The target is a MoaD/ThiS family protein from Alphaproteobacteria: MAKVVLWGSLSRLADGRKEFDIDAPDIGRMLAALGSEAPKLKPILDKGVTVSIDGTLYRLDRFKTIDPDSEVFILPKMAGG

The starting antibody Fv, with heavy and light chains each numbered sequentially: VH: QVQLVQSGAEVKKPGASVKVSCKASGYTSTSGNYHWVRQAPGQGLEWMGRIILRNGETKYAPRLQDRVTMTRDTSTSTVYMELSSLRSEDTAVYYCARIIYRYQEEYWGQGTTVTVSS VL: DVVMTQSPLSLPVTLGQPASISCKSSQSEDPEILYLLLHWFQQRPGQSPRRLIYKGSERDSGVPDRFSGSGSGTDFTLKISRVEAEDVGVYYCMQFFQYPHTFGQGTRLEIK

Predicted starting complex, target first:
């Protein structure tokens, strides 16, 4: 399972929970699983977030594969949208 | 304790290729992002690229991408870096580093000296 | 490529005194993301590099608490509160937020 970490104030929408172990093959399915586990996050996840996988940023690449040994950060969508 | 053991020093002529190995010892594992970093004599560190051991996915520094190839053998927990069309400015110590980001584990090999001389 | 500029390049320090090394990024998409993806390395004479600080301020395993990292905007700092003889070596900052990943030029710390 990849370790998924909510950055900044996003944990407020998960009742203070910052870290999740998610078993998903790609970003799209990881975000779906995260939204199921923390439903208050779902509107923000649907609107778009920045995803960091092992230091590489992805913004709209739902098919990017995730290694189980990865650390994944969910970051608020920044300017540029 | 996990150690990364790199292959021995190499002396090459310009235009040749070199292939350096980096093997994790101790426990068998299919985990890790393996980065290659080189250091020319008296100089700083230069990132060359990385390979993910589990799936073989690579990313190379753009100025080396035409000459560098990284491969792996998951059965032996070994990664390889091959640099072709060697020039004198490729003389350096070549390091591998194994990173497991989920646990923030980072290990470095001992370095492999490659000397390119005419 | 993102250029990481370190200063000073040479840092002679008296034993027991503090040391401070600056690292400045030429680019930033988001200062908070850049801080998250900045690391510090130590290379003692004749040895391989060793990570000291990851994610801007997190000490790696076995790193003494006299080492600390901080940053604001595109400016990042490594501090040693009291320099010891074992701290002699070259210190590098490294950015991970863009390919290719890049290091600063290095700061050589010496005991004077």

All structures and binding effects here come from computation, not measurement.

With leucine in place of light Ile33, the target is predicted to be engaged about as well as by the starting design, which remains the parent. This CDR-L1 position keeps its hydrophobic contact with target Leu75 and adds Trp7, while light Lys55 loses its packing against target Phe73, perhaps an even trade.

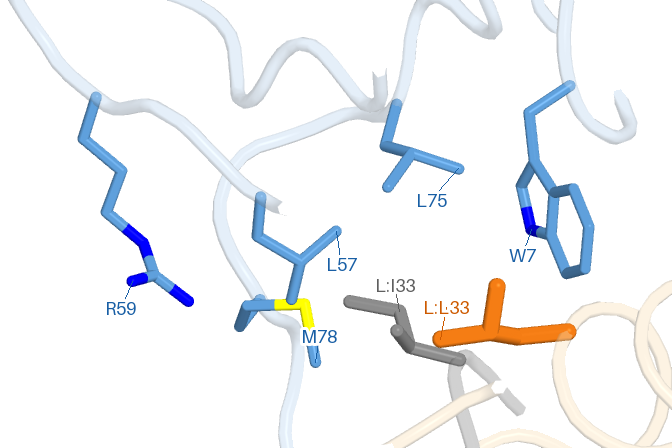
Leucine (orange) replaces light Ile33 (gray), with target residues including Trp7 and Leu75 in blue. Here and below, any dashes link polar atoms that lie close in one sampled model; the text follows the consensus of the predictions, so the two can differ.

With serine in place of heavy Arg102, predicted binding suffers greatly. This CDR-H3 arginine forms a salt bridge with target Asp21, hydrogen-bonds to the backbones of Met1 and Asp69, and lies against Lys3. Serine probably lacks the necessary reach and charge, and the variant cannot be placed reliably.

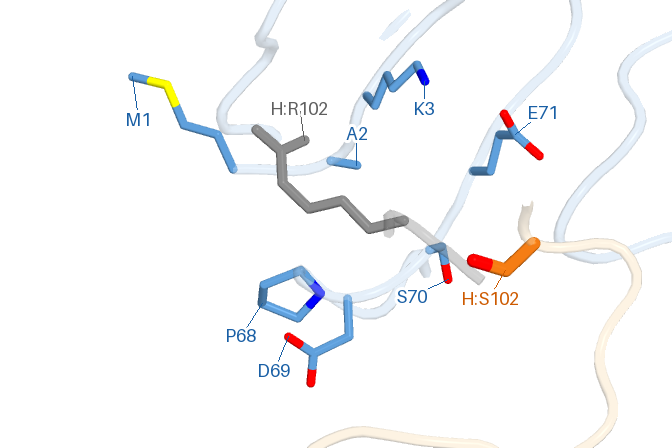
Serine replaces heavy Arg102, overlaid on the parent's pose near target Met1, Lys3 and Asp69.

Asparagine in place of light Phe97 shifts modelled binding very unfavorably. The CDR-L3 phenylalanine only grazes target Gly55, and the variant has no dependable pose, so contacts do not explain the loss.

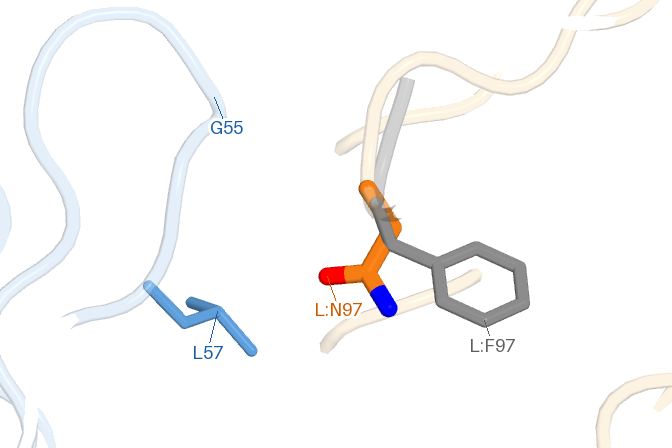
Asparagine replaces light Phe97, overlaid on the parent's pose near target Gly55 and Leu57.

Introduced into the parent, glycine in place of heavy Gln104 produces a large predicted loss in binding. The glutamine hydrogen-bonds to target Glu71. Glycine removes that side chain and may also loosen CDR-H3, though the resulting complex is too uncertain to tell.

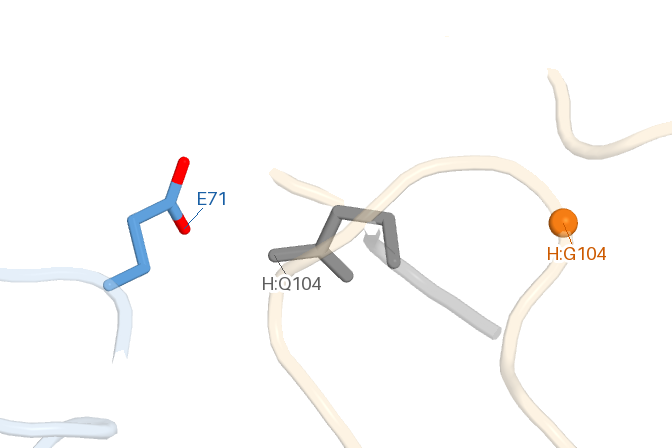
Glycine replaces heavy Gln104, overlaid on the parent's pose near target Glu71.

With glutamine in place of heavy Arg102 and asparagine in place of light Leu37, expected engagement is far worse than the parent's. Neutral glutamine cannot keep the salt bridge to target Asp21, while the CDR-L1 leucine only skims target Ser52, Gly55 and Leu57. No trustworthy pose emerges, and the two effects cannot be separated.

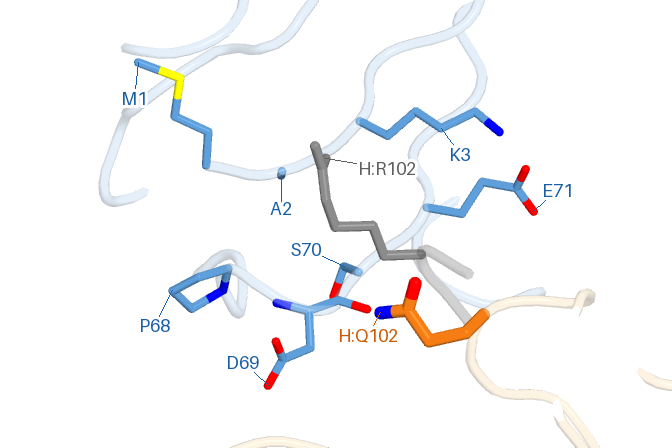
Glutamine replaces heavy Arg102, overlaid on the parent's pose near target Met1, Lys3 and Asp69.

For isoleucine in place of heavy Gly32 together with valine in place of light Tyr99, computed binding suffers badly. Isoleucine adds bulk where CDR-H1 brushes target Asp69, and valine lacks the hydroxyl and ring of the CDR-L3 tyrosine, which hydrogen-bonds to and rests against target Thr56. Either could matter, and the variant's placement is uncertain.

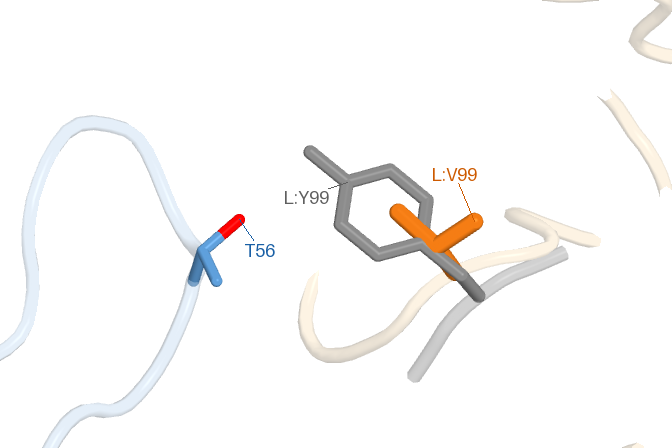
Valine replaces light Tyr99, overlaid on the parent's pose near target Thr56.

Tyrosine in place of light Asp30 and proline in place of light Tyr99 favorably shift predicted binding, and this variant becomes the parent. Light position 30 still meets target Met78, whose nonpolar side chain plausibly suits a ring better than a carboxylate. Proline makes only glancing contact with target Gly55 and Thr56, so the hydrogen bond to Thr56 is dispensable here. The credit belongs to the pair.

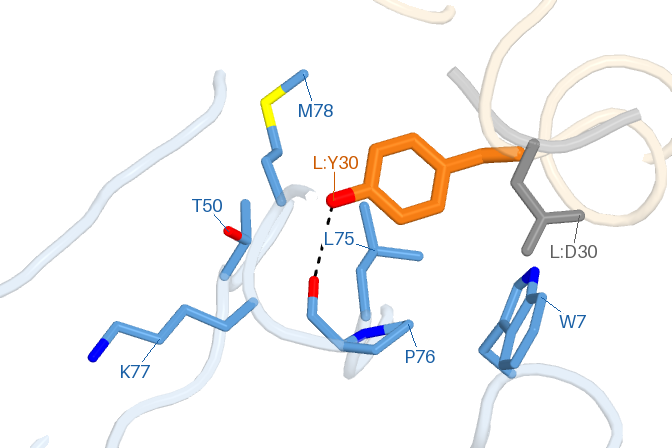
Tyrosine replaces light Asp30 near target Leu75 and Met78, with the previous binder overlaid on the new pose.

Introduced into this parent, alanine in place of heavy Tyr103 and asparagine in place of light Glu32 produce a steep loss in modelled binding. The original residues have only marginal contact with target Asp69 and Trp7, respectively, and the variant lacks a reliable pose, leaving the cause unclear.

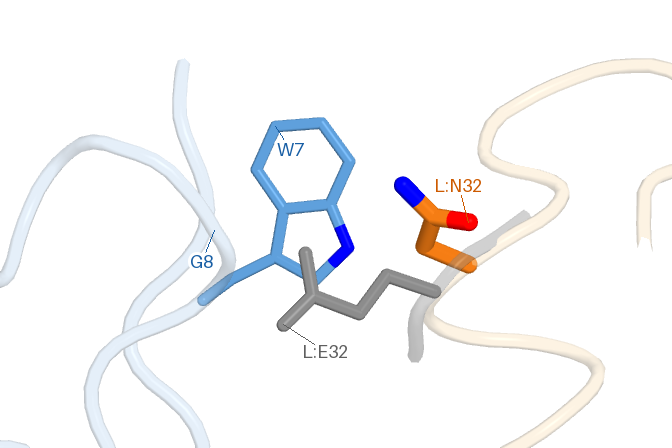
Asparagine replaces light Glu32 beside target Trp7 and Gly8.

With glutamate in place of heavy Tyr103, the target is predicted to be engaged far worse than by the parent. An acid beside target Asp69 may be repelled, or the ring may support CDR-H3, which would also fit the alanine variant. The complex is too uncertain to confirm either.

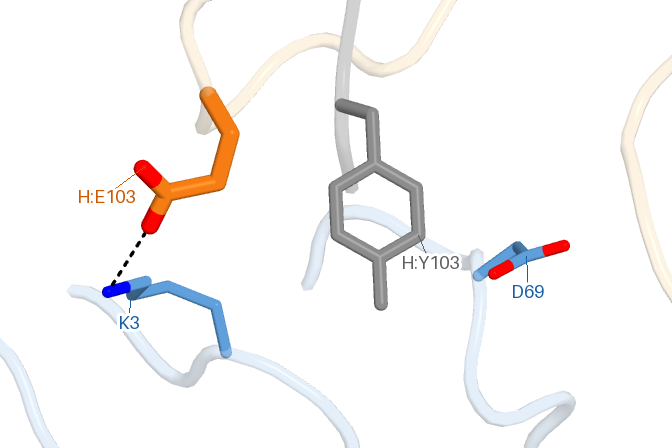
Glutamate replaces heavy Tyr103 beside target Lys3 and Asp69.

As for tyrosine in place of heavy Arg54, computed binding is essentially unaffected, and the parent stays. This CDR-H2 position gives up salt bridges to target Asp67 and Asp69, and the ring lies against Asp67 and Pro68. New packing by heavy Ser31 and Ile52 on those aspartates may compensate.

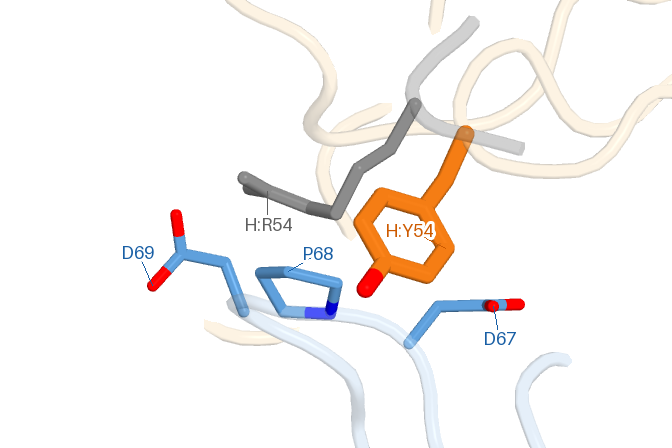
Tyrosine replaces heavy Arg54 beside target Asp67, Pro68 and Asp69.

Threonine in place of heavy Tyr101 and phenylalanine in place of light Tyr30 unfavorably shift expected binding. The smaller threonine loses most of the CDR-H3 tyrosine's contact with target Asp54, while phenylalanine keeps target Met78 and adds Trp7 and Pro76. Despite gains elsewhere, heavy Arg54 and Arg102 lose polar links to target Asp69, as does heavy Gln104 to target Glu71.

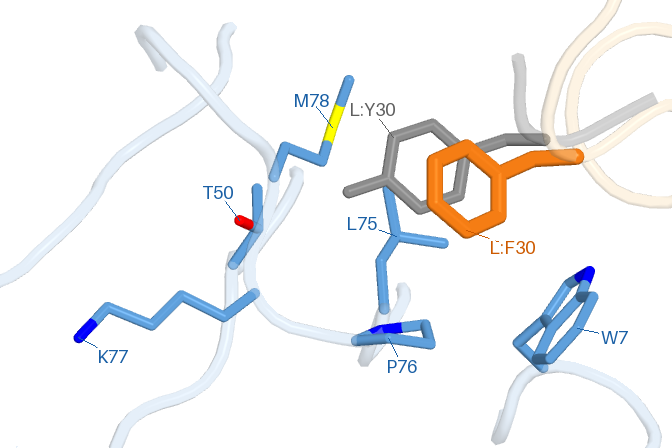
Phenylalanine replaces light Tyr30 in the paired variant, beside target Trp7, Pro76 and Met78.

Introduced alone, phenylalanine in place of light Tyr30 produces no appreciable change in predicted binding, and the parent keeps tyrosine. The ring retains target Met78 and adds Pro76, so the hydroxyl seems unnecessary in this parent. That points to heavy Thr101 as the likely liability in the preceding variant.

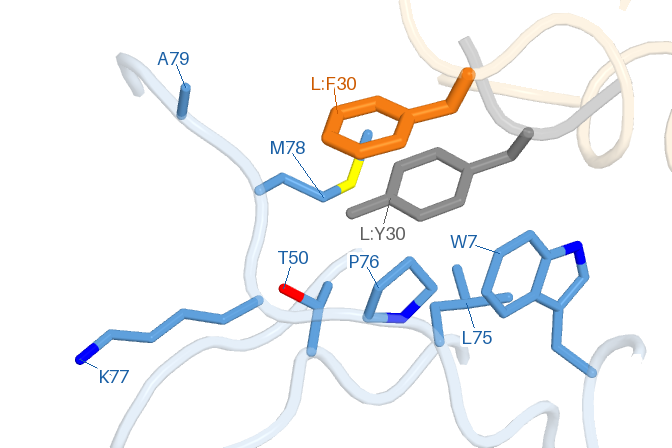
Phenylalanine alone replaces light Tyr30 beside target Pro76 and Met78.

With glycine in place of light Phe96, modelled engagement is better than the parent's, and the substitution is carried forward. The phenylalanine sits against target Asp54 and Gly55, whereas glycine scarcely reaches Gly55. Lost contact does not explain a gain, though removing the ring might relieve crowding or let CDR-L3 settle differently.

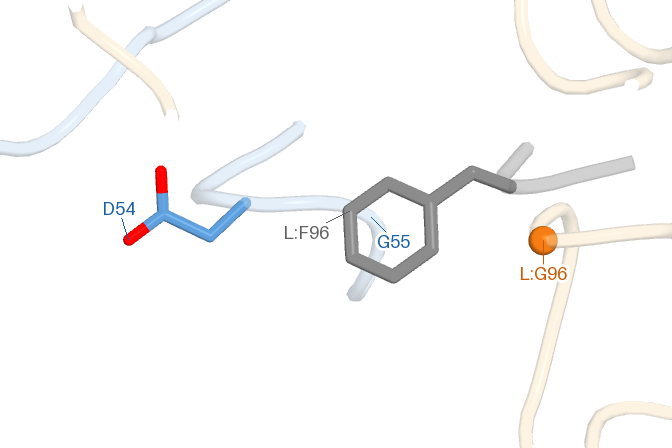
Glycine replaces light Phe96 beside target Asp54 and Gly55.

For asparagine in place of heavy Ile52 together with leucine in place of heavy Arg102, predicted binding suffers severely. Asparagine turns a faint contact with target Asp67 into a hydrogen bond, but the pose shifts, and leucine exchanges the arginine's network for target Glu71 and Phe73. Heavy Tyr101 loses its packing against target Asp54, and heavy Gln104 its bond to target Glu71. Given the serine variant, losing the arginine is the likelier cause.

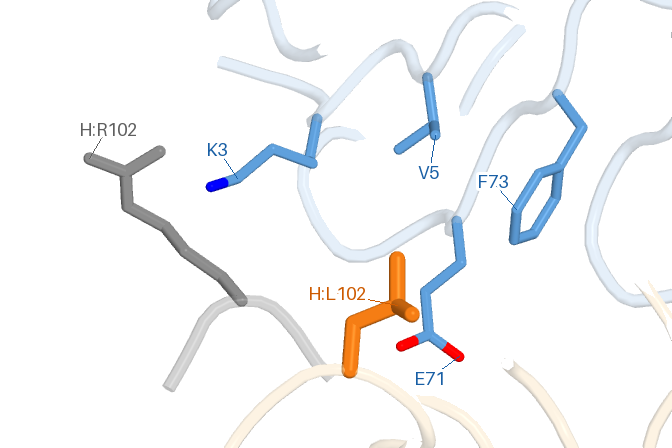
Leucine replaces heavy Arg102 near target Glu71 and Phe73, with the parent overlaid on the new pose.

Tyrosine in place of heavy Arg54 and asparagine in place of heavy Tyr101 unfavorably shift computed binding. The new tyrosine keeps target Pro68 but forfeits the salt bridges, while asparagine stays against target Asp54 and adds a hydrogen bond to it. Because heavy Tyr54 is tolerated in an earlier parent, suspicion falls on losing the ring at heavy position 101, though that change is not isolated.

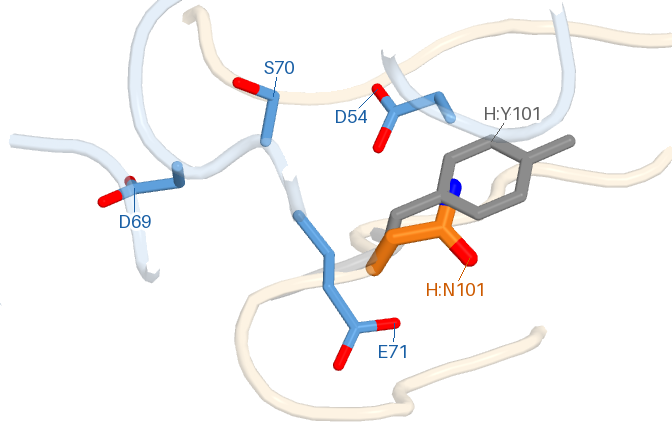
Asparagine replaces heavy Tyr101 beside target Asp54 and Glu71.

Introduced into the current parent, leucine in place of light Ile33 produces a predicted gain in binding and is kept. Isoleucine contacts target Leu75 and Met78, whereas leucine contacts Leu75 and Phe73, the latter vacated by light Leu36. Light Glu29 gains a salt bridge to target Arg59, and light Tyr30 now touches and hydrogen-bonds to target Thr50. The same substitution is neutral in the starting design, so its benefit probably depends on the intervening light-chain changes.

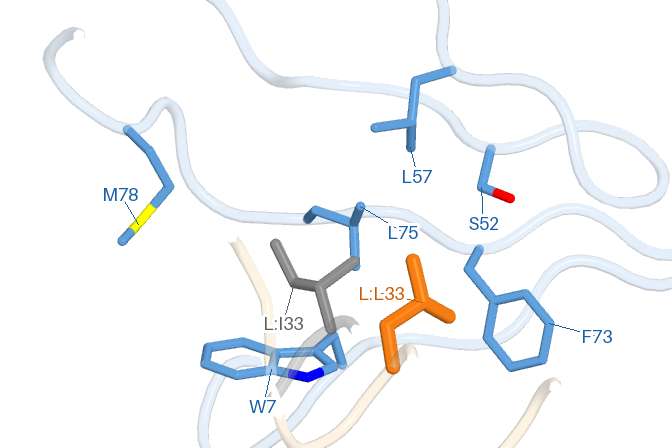
Leucine replaces light Ile33 beside target Phe73, Leu75 and Met78.

This last variant is the best overall and is predicted to bind far better than the start, with a confidently modelled interface. It carries light Tyr30, Leu33, Gly96 and Pro99: VH: QVQLVQSGAEVKKPGASVKVSCKASGYTSTSGNYHWVRQAPGQGLEWMGRIILRNGETKYAPRLQDRVTMTRDTSTSTVYMELSSLRSEDTAVYYCARIIYRYQEEYWGQGTTVTVSS VL: DVVMTQSPLSLPVTLGQPASISCKSSQSEYPELLYLLLHWFQQRPGQSPRRLIYKGSERDSGVPDRFSGSGSGTDFTLKISRVEAEDVGVYYCMQGFQPPHTFGQGTRLEIK

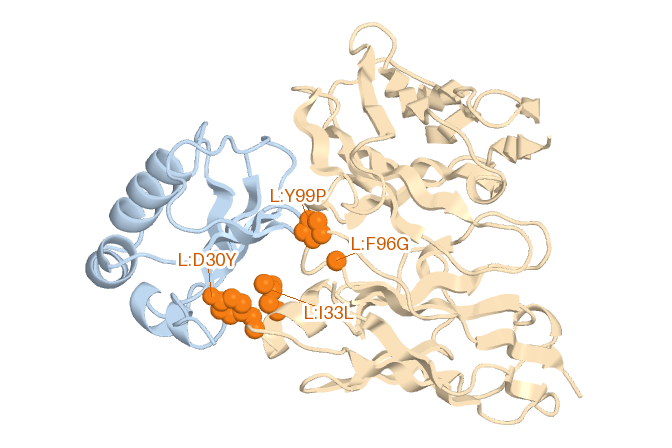
The final complex shows the target in pale blue, the binder in pale orange and the side chains that differ from the start as orange spheres.

The predictions favor a heavy chain that meets the target's acidic residues with charge and hydrogen bonds. Its clearest requirements are Arg102, reaching target Asp21 and the N-terminal backbone, and Gln104, bonded to target Glu71. Tyrosine appears preferable at heavy positions 101 and 103, while heavy position 54 accepts arginine or tyrosine. The salt bridges from heavy Glu57 to target Lys64 and from light Lys55 to target Glu71 are present at start and finish, but untested.

On the light chain, the predictions favor covering the target's hydrophobic Phe73, Leu75 and Met78 with an aromatic ring at position 30 and leucine at 33, in combination with glycine at 96 and proline at 99. They argue against shortening or neutralizing heavy Arg102, stripping the side chain from heavy Gln104, placing an acid at heavy position 103, or exchanging light Phe97 for a small polar residue. At those last two positions, sparse contact with the target does not make a residue safe to replace.